Engineer: The target is a haloacid dehalogenase-like hydrolase from the FCB group.

Target sequence: MIYFGDGETDIPCMKMVKQNGGYSIAVYNPSKKGKKDIAKKLISEDRVNFVCSADYKKSSDIYEVVTTILQKIKRDYDFDTLLQKHKNLAK

Starting binder: RRERLFRILREAMRNPKKRGVEIVPLDDDDDDDYAVIVTVPGDVVVISNLPEDEARELAEMLRDLIQ

Analyst: All structures and binding outcomes here are predictions from a modeled interface, not measurements.

Engineer: What comes of changing the binder's aspartate 43 to phenylalanine and serine 48 to methionine?

Analyst: The mutant ranks about level with the start. Both positions lie in strand 3. Phe43 keeps target Ile73 but trades a hydrogen bond to the Met1 backbone for contact with Tyr23. Met48 loses serine's hydrogen bonds to target Tyr3 and Phe4, pairing with the Ile25 backbone instead. Gains may offset losses, and the start remains the incumbent.

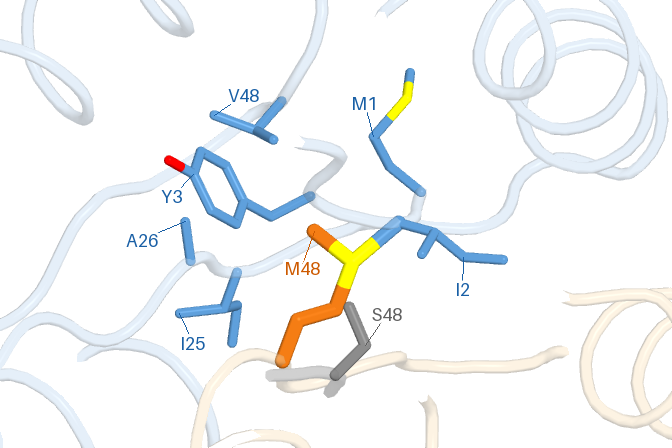
Serine 48 (gray) to methionine (orange), with the old binder laid onto the new pose and target residues including Tyr3 and Ile25 in blue. Each close-up shows one of several predicted models, with close polar atoms joined by dashes; the description keeps to bonds found in a majority of the models.

Engineer: And leucine 5 to tyrosine with proline 41 to valine?

Analyst: Predicted binding is essentially unchanged, so neither is kept. In helix 1, Tyr5 rests against target Tyr3 as leucine does. Loop residue Val41 gains contact with target Tyr77, without evident benefit.

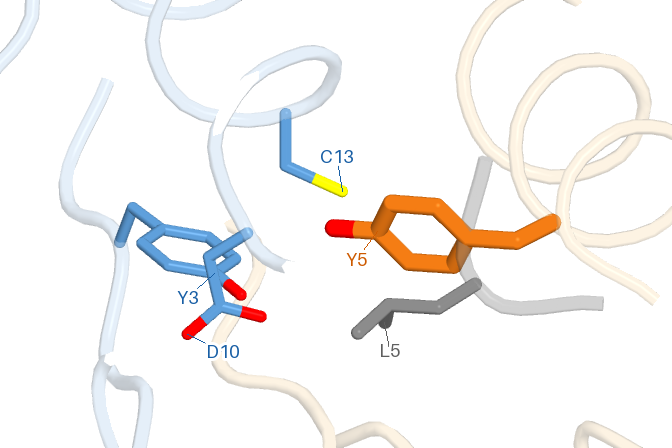
Leucine 5 to tyrosine, beside target Tyr3, Asp10 and Cys13.

Engineer: What about methionine 61 to tyrosine?

Analyst: It ranks higher and becomes the incumbent. This helix 2 position keeps target Tyr63 and adds Lys58, while binder Leu58 also reaches Tyr63. The broad ring probably covers more of that surface than methionine can.

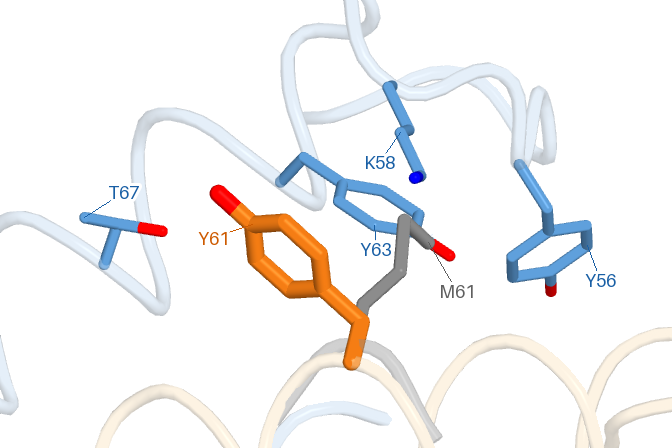
Methionine 61 to tyrosine, near target Lys58 and Tyr63.

Engineer: Proline 41 to glutamine, plus valine 45 to tyrosine?

Analyst: That mutant ranks far worse, with no reliable placement on the target. In the incumbent, Pro41 touches target Tyr77, and Val45 in strand 3 sits against target Ile2 and Phe4. Tyrosine may be too bulky there, though either mutation could be responsible.

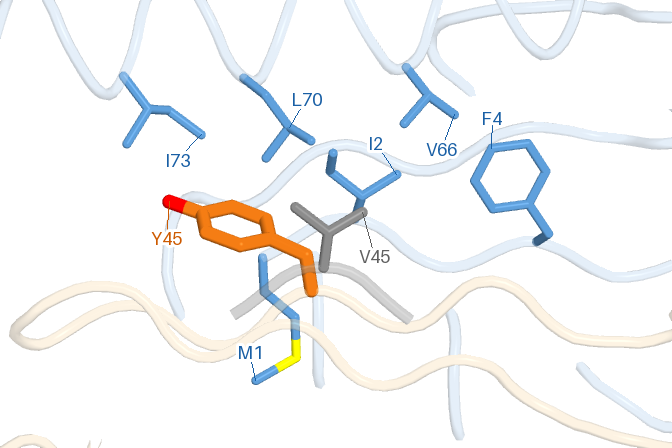
Valine 45 to tyrosine, with target Ile2, Phe4 and Leu70.

Engineer: How do leucine 9 to phenylalanine and valine 38 to isoleucine fare?

Analyst: They are predicted to diminish binding sharply, leaving the binder's position uncertain. Leu9 in helix 1 nestles among target Met1, Tyr3, Cys13 and Met16, and Val38 in strand 2 meets target Leu70. Both replacements are larger, so crowding is plausible.

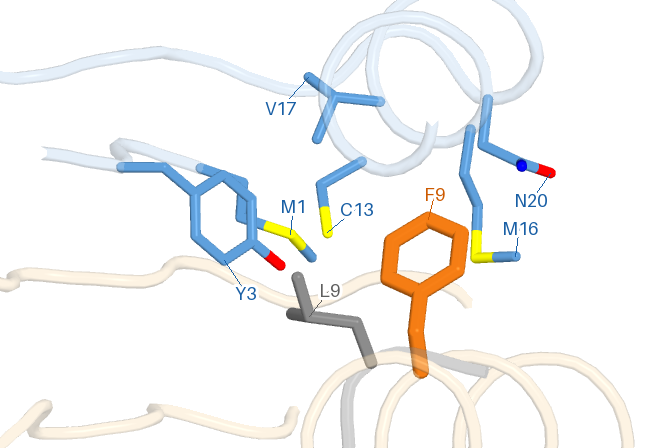
Leucine 9 to phenylalanine, among target Met1, Tyr3, Cys13 and Met16.

Engineer: Isoleucine 47 to glutamine with leucine 50 to glycine?

Analyst: The pair is far inferior by the score and yields no dependable complex. Ile47 in strand 3 covers target Phe4, and loop residue Leu50 covers target Tyr56. A polar amide and a missing side chain probably suit those rings poorly.

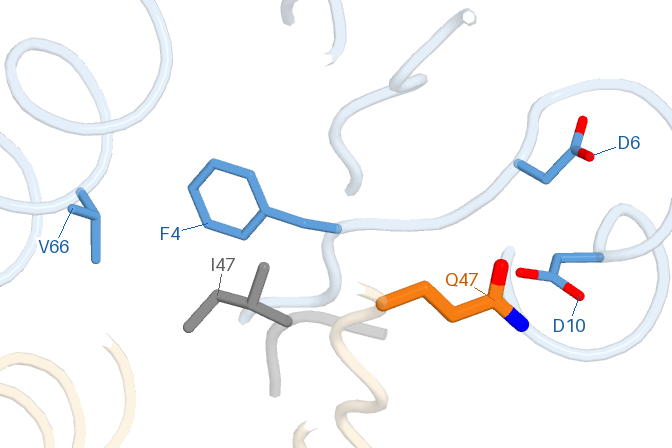
Isoleucine 47 to glutamine, laid onto the earlier pose near target Phe4 and Val66.

Engineer: What about phenylalanine 6 to methionine and leucine 9 to alanine?

Analyst: This mutant is predicted to bind more tightly, and both mutations carry forward. Position 6 keeps target Cys13 and exchanges Met16 for Met1 and Tyr3, while Ala9 retains only target Met1. Binder Leu5 and Met13 lose target Tyr3 and Met16, respectively, but Arg2 gains a salt bridge to target Asp10. Smaller side chains may let helix 1 settle differently.

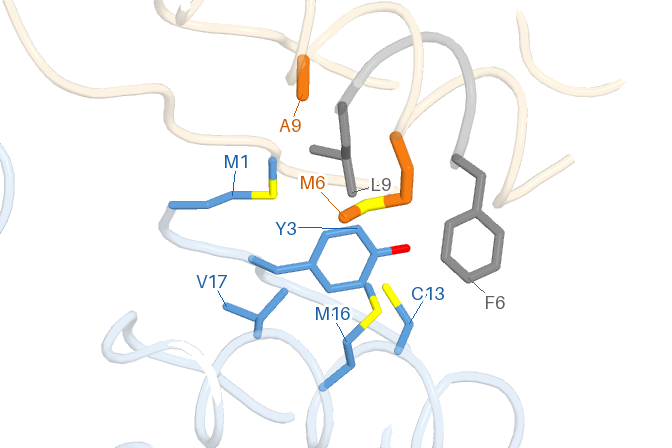
Phenylalanine 6 to methionine and leucine 9 to alanine, with the old binder laid onto the new pose by target Met1, Tyr3 and Cys13.

Engineer: Aspartate 43 to phenylalanine, now with valine 44 to tyrosine?

Analyst: It ranks much lower, and its docking is unresolved. In the incumbent, Asp43 hydrogen-bonds to target Met1, while Val44 touches that residue and pairs with the target's Ile2 backbone. Since Phe43 is tolerated in another background, suspicion leans toward the bulk of Tyr44.

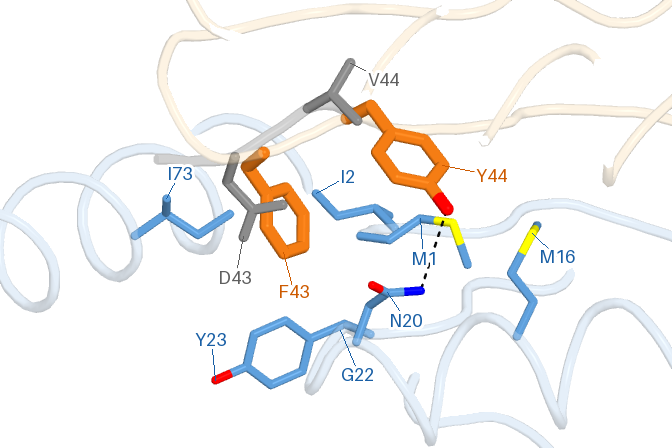
Aspartate 43 to phenylalanine and valine 44 to tyrosine, near target Met1, Ile2 and Ile73.

Engineer: And glycine 42 to aspartate with leucine 58 to glutamine?

Analyst: Binding is predicted to be far weaker. Loop position 42 has no lasting target contact either way, and position 58 in helix 2 shifts from target Tyr63 to Tyr56. Elsewhere, contacts with target Leu70, Met1 and Lys58 are lost, while others form with Tyr3 and Asp6. Losing either leucine's hydrophobicity or glycine's flexibility could be the cause.

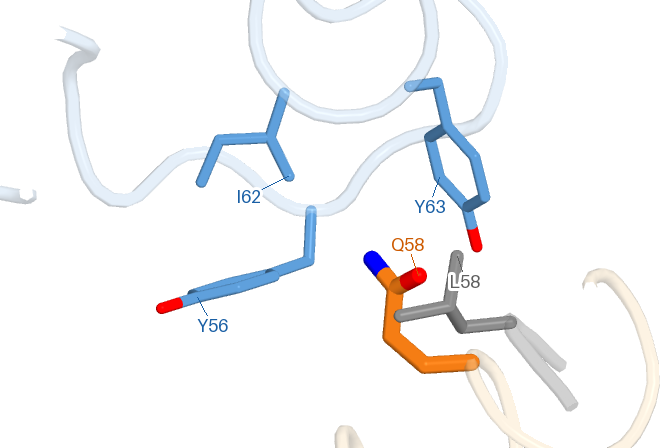
Leucine 58 to glutamine, with target Tyr56, Ile62 and Tyr63.

Engineer: Glutamate 54 to serine and leucine 65 to glutamate?

Analyst: The ranking hardly moves, so the incumbent stays. In helix 2, Ser54 still touches target Tyr56. Glu65 keeps target Thr67 but swaps Leu70 packing for a hydrogen bond to Gln71. New hydrogen bonds here and elsewhere may compensate.

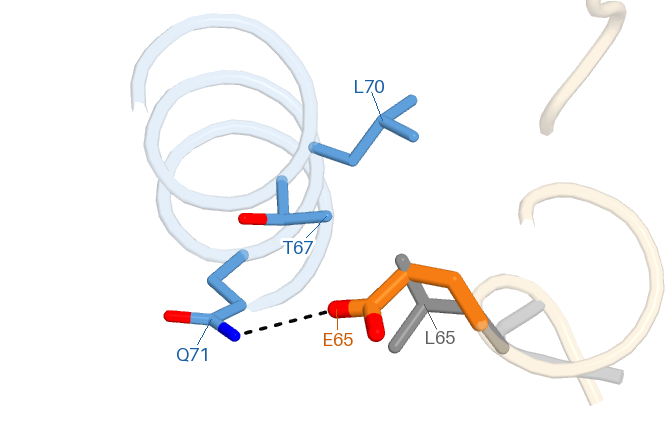
Leucine 65 to glutamate, beside target Thr67, Leu70 and Gln71.

Engineer: What does arginine 2 to glutamine do?

Analyst: It is comparable by the score and is not kept. The salt bridge to target Asp10 gives way to hydrogen bonds with Asp10 and the Thr9 backbone, plus contact with Cys13. The positive charge appears dispensable.

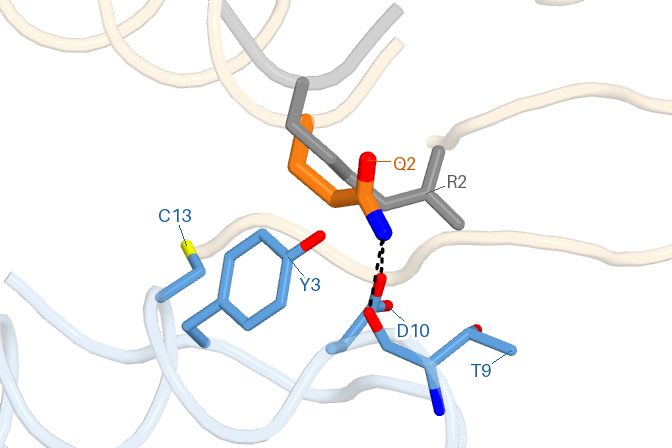
Arginine 2 to glutamine, near target Thr9, Asp10 and Cys13.

Engineer: Methionine 6 to leucine with methionine 13 to alanine?

Analyst: This roughly ties with the incumbent, which stays. Leu6 preserves the contacts with target Met1, Tyr3 and Cys13. Binder positions 9 and 13 both let go of target Met1, suggesting those contacts contribute little.

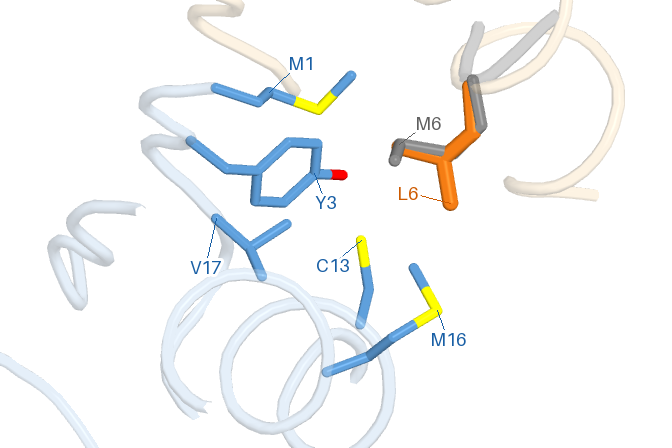
Methionine 6 to leucine, among target Met1, Tyr3 and Cys13.

Engineer: How about valine 45 to tyrosine with tyrosine 61 to tryptophan?

Analyst: The mutant ranks far lower and cannot be placed with confidence. The incumbent's Val45 fits against target Ile2, Phe4 and Leu70, and its Tyr61 against target Lys58 and Tyr63. Both Tyr45 mutants fare badly, which suggests crowding, though neither isolates it.

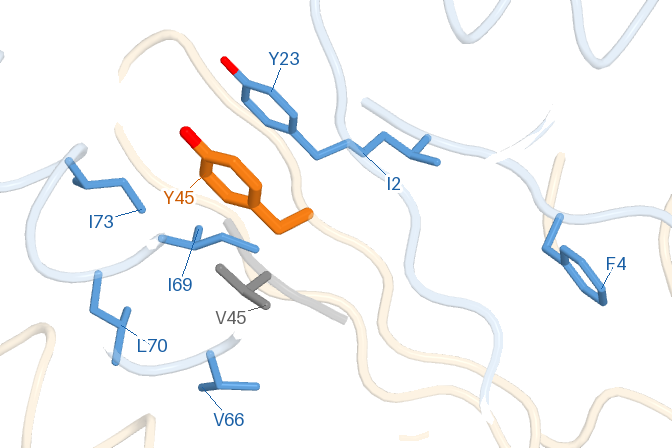
Valine 45 to tyrosine, surrounded by target Ile2, Phe4, Leu70 and Ile73.

Engineer: Isoleucine 47 to phenylalanine and leucine 50 to valine?

Analyst: Together they are predicted to boost binding, giving a new incumbent. Phe47 keeps target Phe4 and adds Val66, while Val50 holds on to target Tyr56. Binder Ser48 gains contact with target Tyr3, and Tyr61 a hydrogen bond to target Thr67. The ring may fill hydrophobic space more fully, but the credit belongs to the pair.

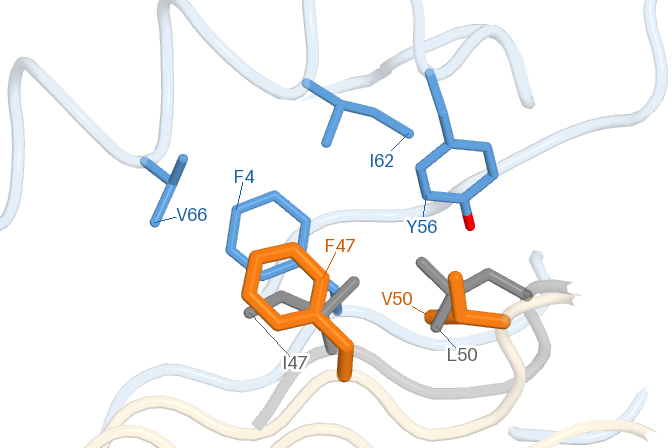
Isoleucine 47 to phenylalanine and leucine 50 to valine, with target Phe4, Tyr56 and Val66.

Engineer: Proline 41 to aspartate with valine 46 to tryptophan?

Analyst: That is greatly inferior by the score, with no trustworthy arrangement. Pro41 meets target Tyr77, while Val46 in strand 3 touches target Tyr3 and forms backbone hydrogen bonds with Ile2 and Phe4. Tryptophan might pry the strands apart, or aspartate might unsettle the loop.

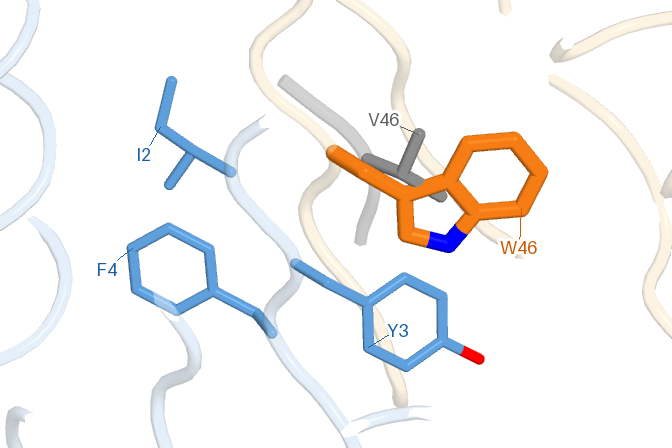
Valine 46 to tryptophan, laid onto the earlier pose beside target Ile2, Tyr3 and Phe4.

Engineer: And phenylalanine 47 to histidine with glutamate 57 to methionine?

Analyst: It is predicted to bind much more weakly, in an uncertain orientation. Glu57 in helix 2 only grazes target Tyr63, so the likelier cause is polar histidine replacing the ring against target Phe4 and Val66.

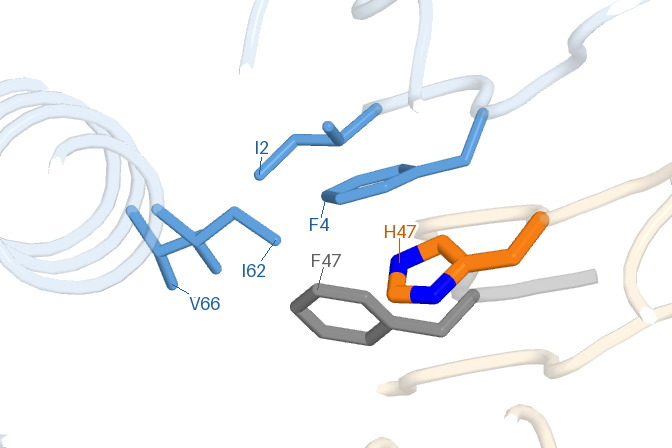
Phenylalanine 47 to histidine, near target Phe4 and Val66.

Engineer: Valine 45 to isoleucine with glutamate 60 to glycine?

Analyst: This mutant is superior by the score, and both mutations are kept. Ile45 retains target Ile2, Phe4 and Leu70 and extends to Ile73, which binder Val40 now touches too. Binder Leu58 and Tyr61 switch contacts from target Tyr63 and Thr67, respectively, to Tyr56. Position 60 in helix 2 has no stable target contact before or after, so isoleucine's extra carbon is the likelier, though unproven, contributor.

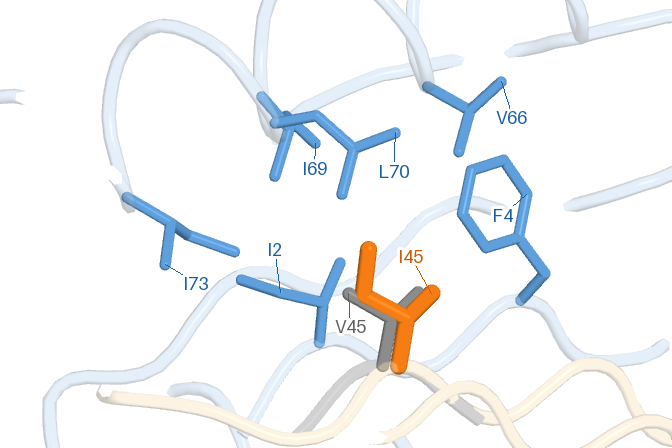
Valine 45 to isoleucine, among target Ile2, Phe4, Leu70 and Ile73.

Engineer: Which design is best overall?

Analyst: The one carrying Met6, Ala9, Ile45, Phe47, Val50, Gly60 and Tyr61, which ranks far better than the start.

Its sequence: RRERLMRIAREAMRNPKKRGVEIVPLDDDDDDDYAVIVTVPGDVIVFSNVPEDEARELAGYLRDLIQ

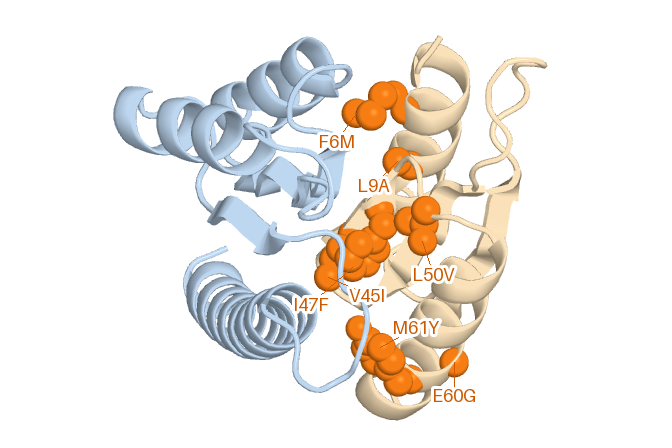
The final complex, with the target pale blue, the binder pale orange and side chains that differ from the start as orange spheres.

Engineer: What does this target want from a binder?

Analyst: The predictions favor a strand whose residues 44, 46 and 48 pair with the backbone of target Ile2 and Phe4. Along it, they favor a medium aliphatic side chain at 45 and a nonpolar ring at 47, facing target Phe4, Val66, Leu70 and Ile73.

On one flank, they favor tyrosine at binder position 61 against target Lys58 and Tyr63, with hydrophobic residues at 50 and 58 against target Tyr56. On the other, they favor methionine or leucine at binder position 6, a small residue at 9, and a hydrogen-bond donor at 2 for target Asp10.

They disfavor large aromatics at binder positions 9 and 44 to 46, and polar residues at 47 and 58, although each of those warnings rests on paired mutations.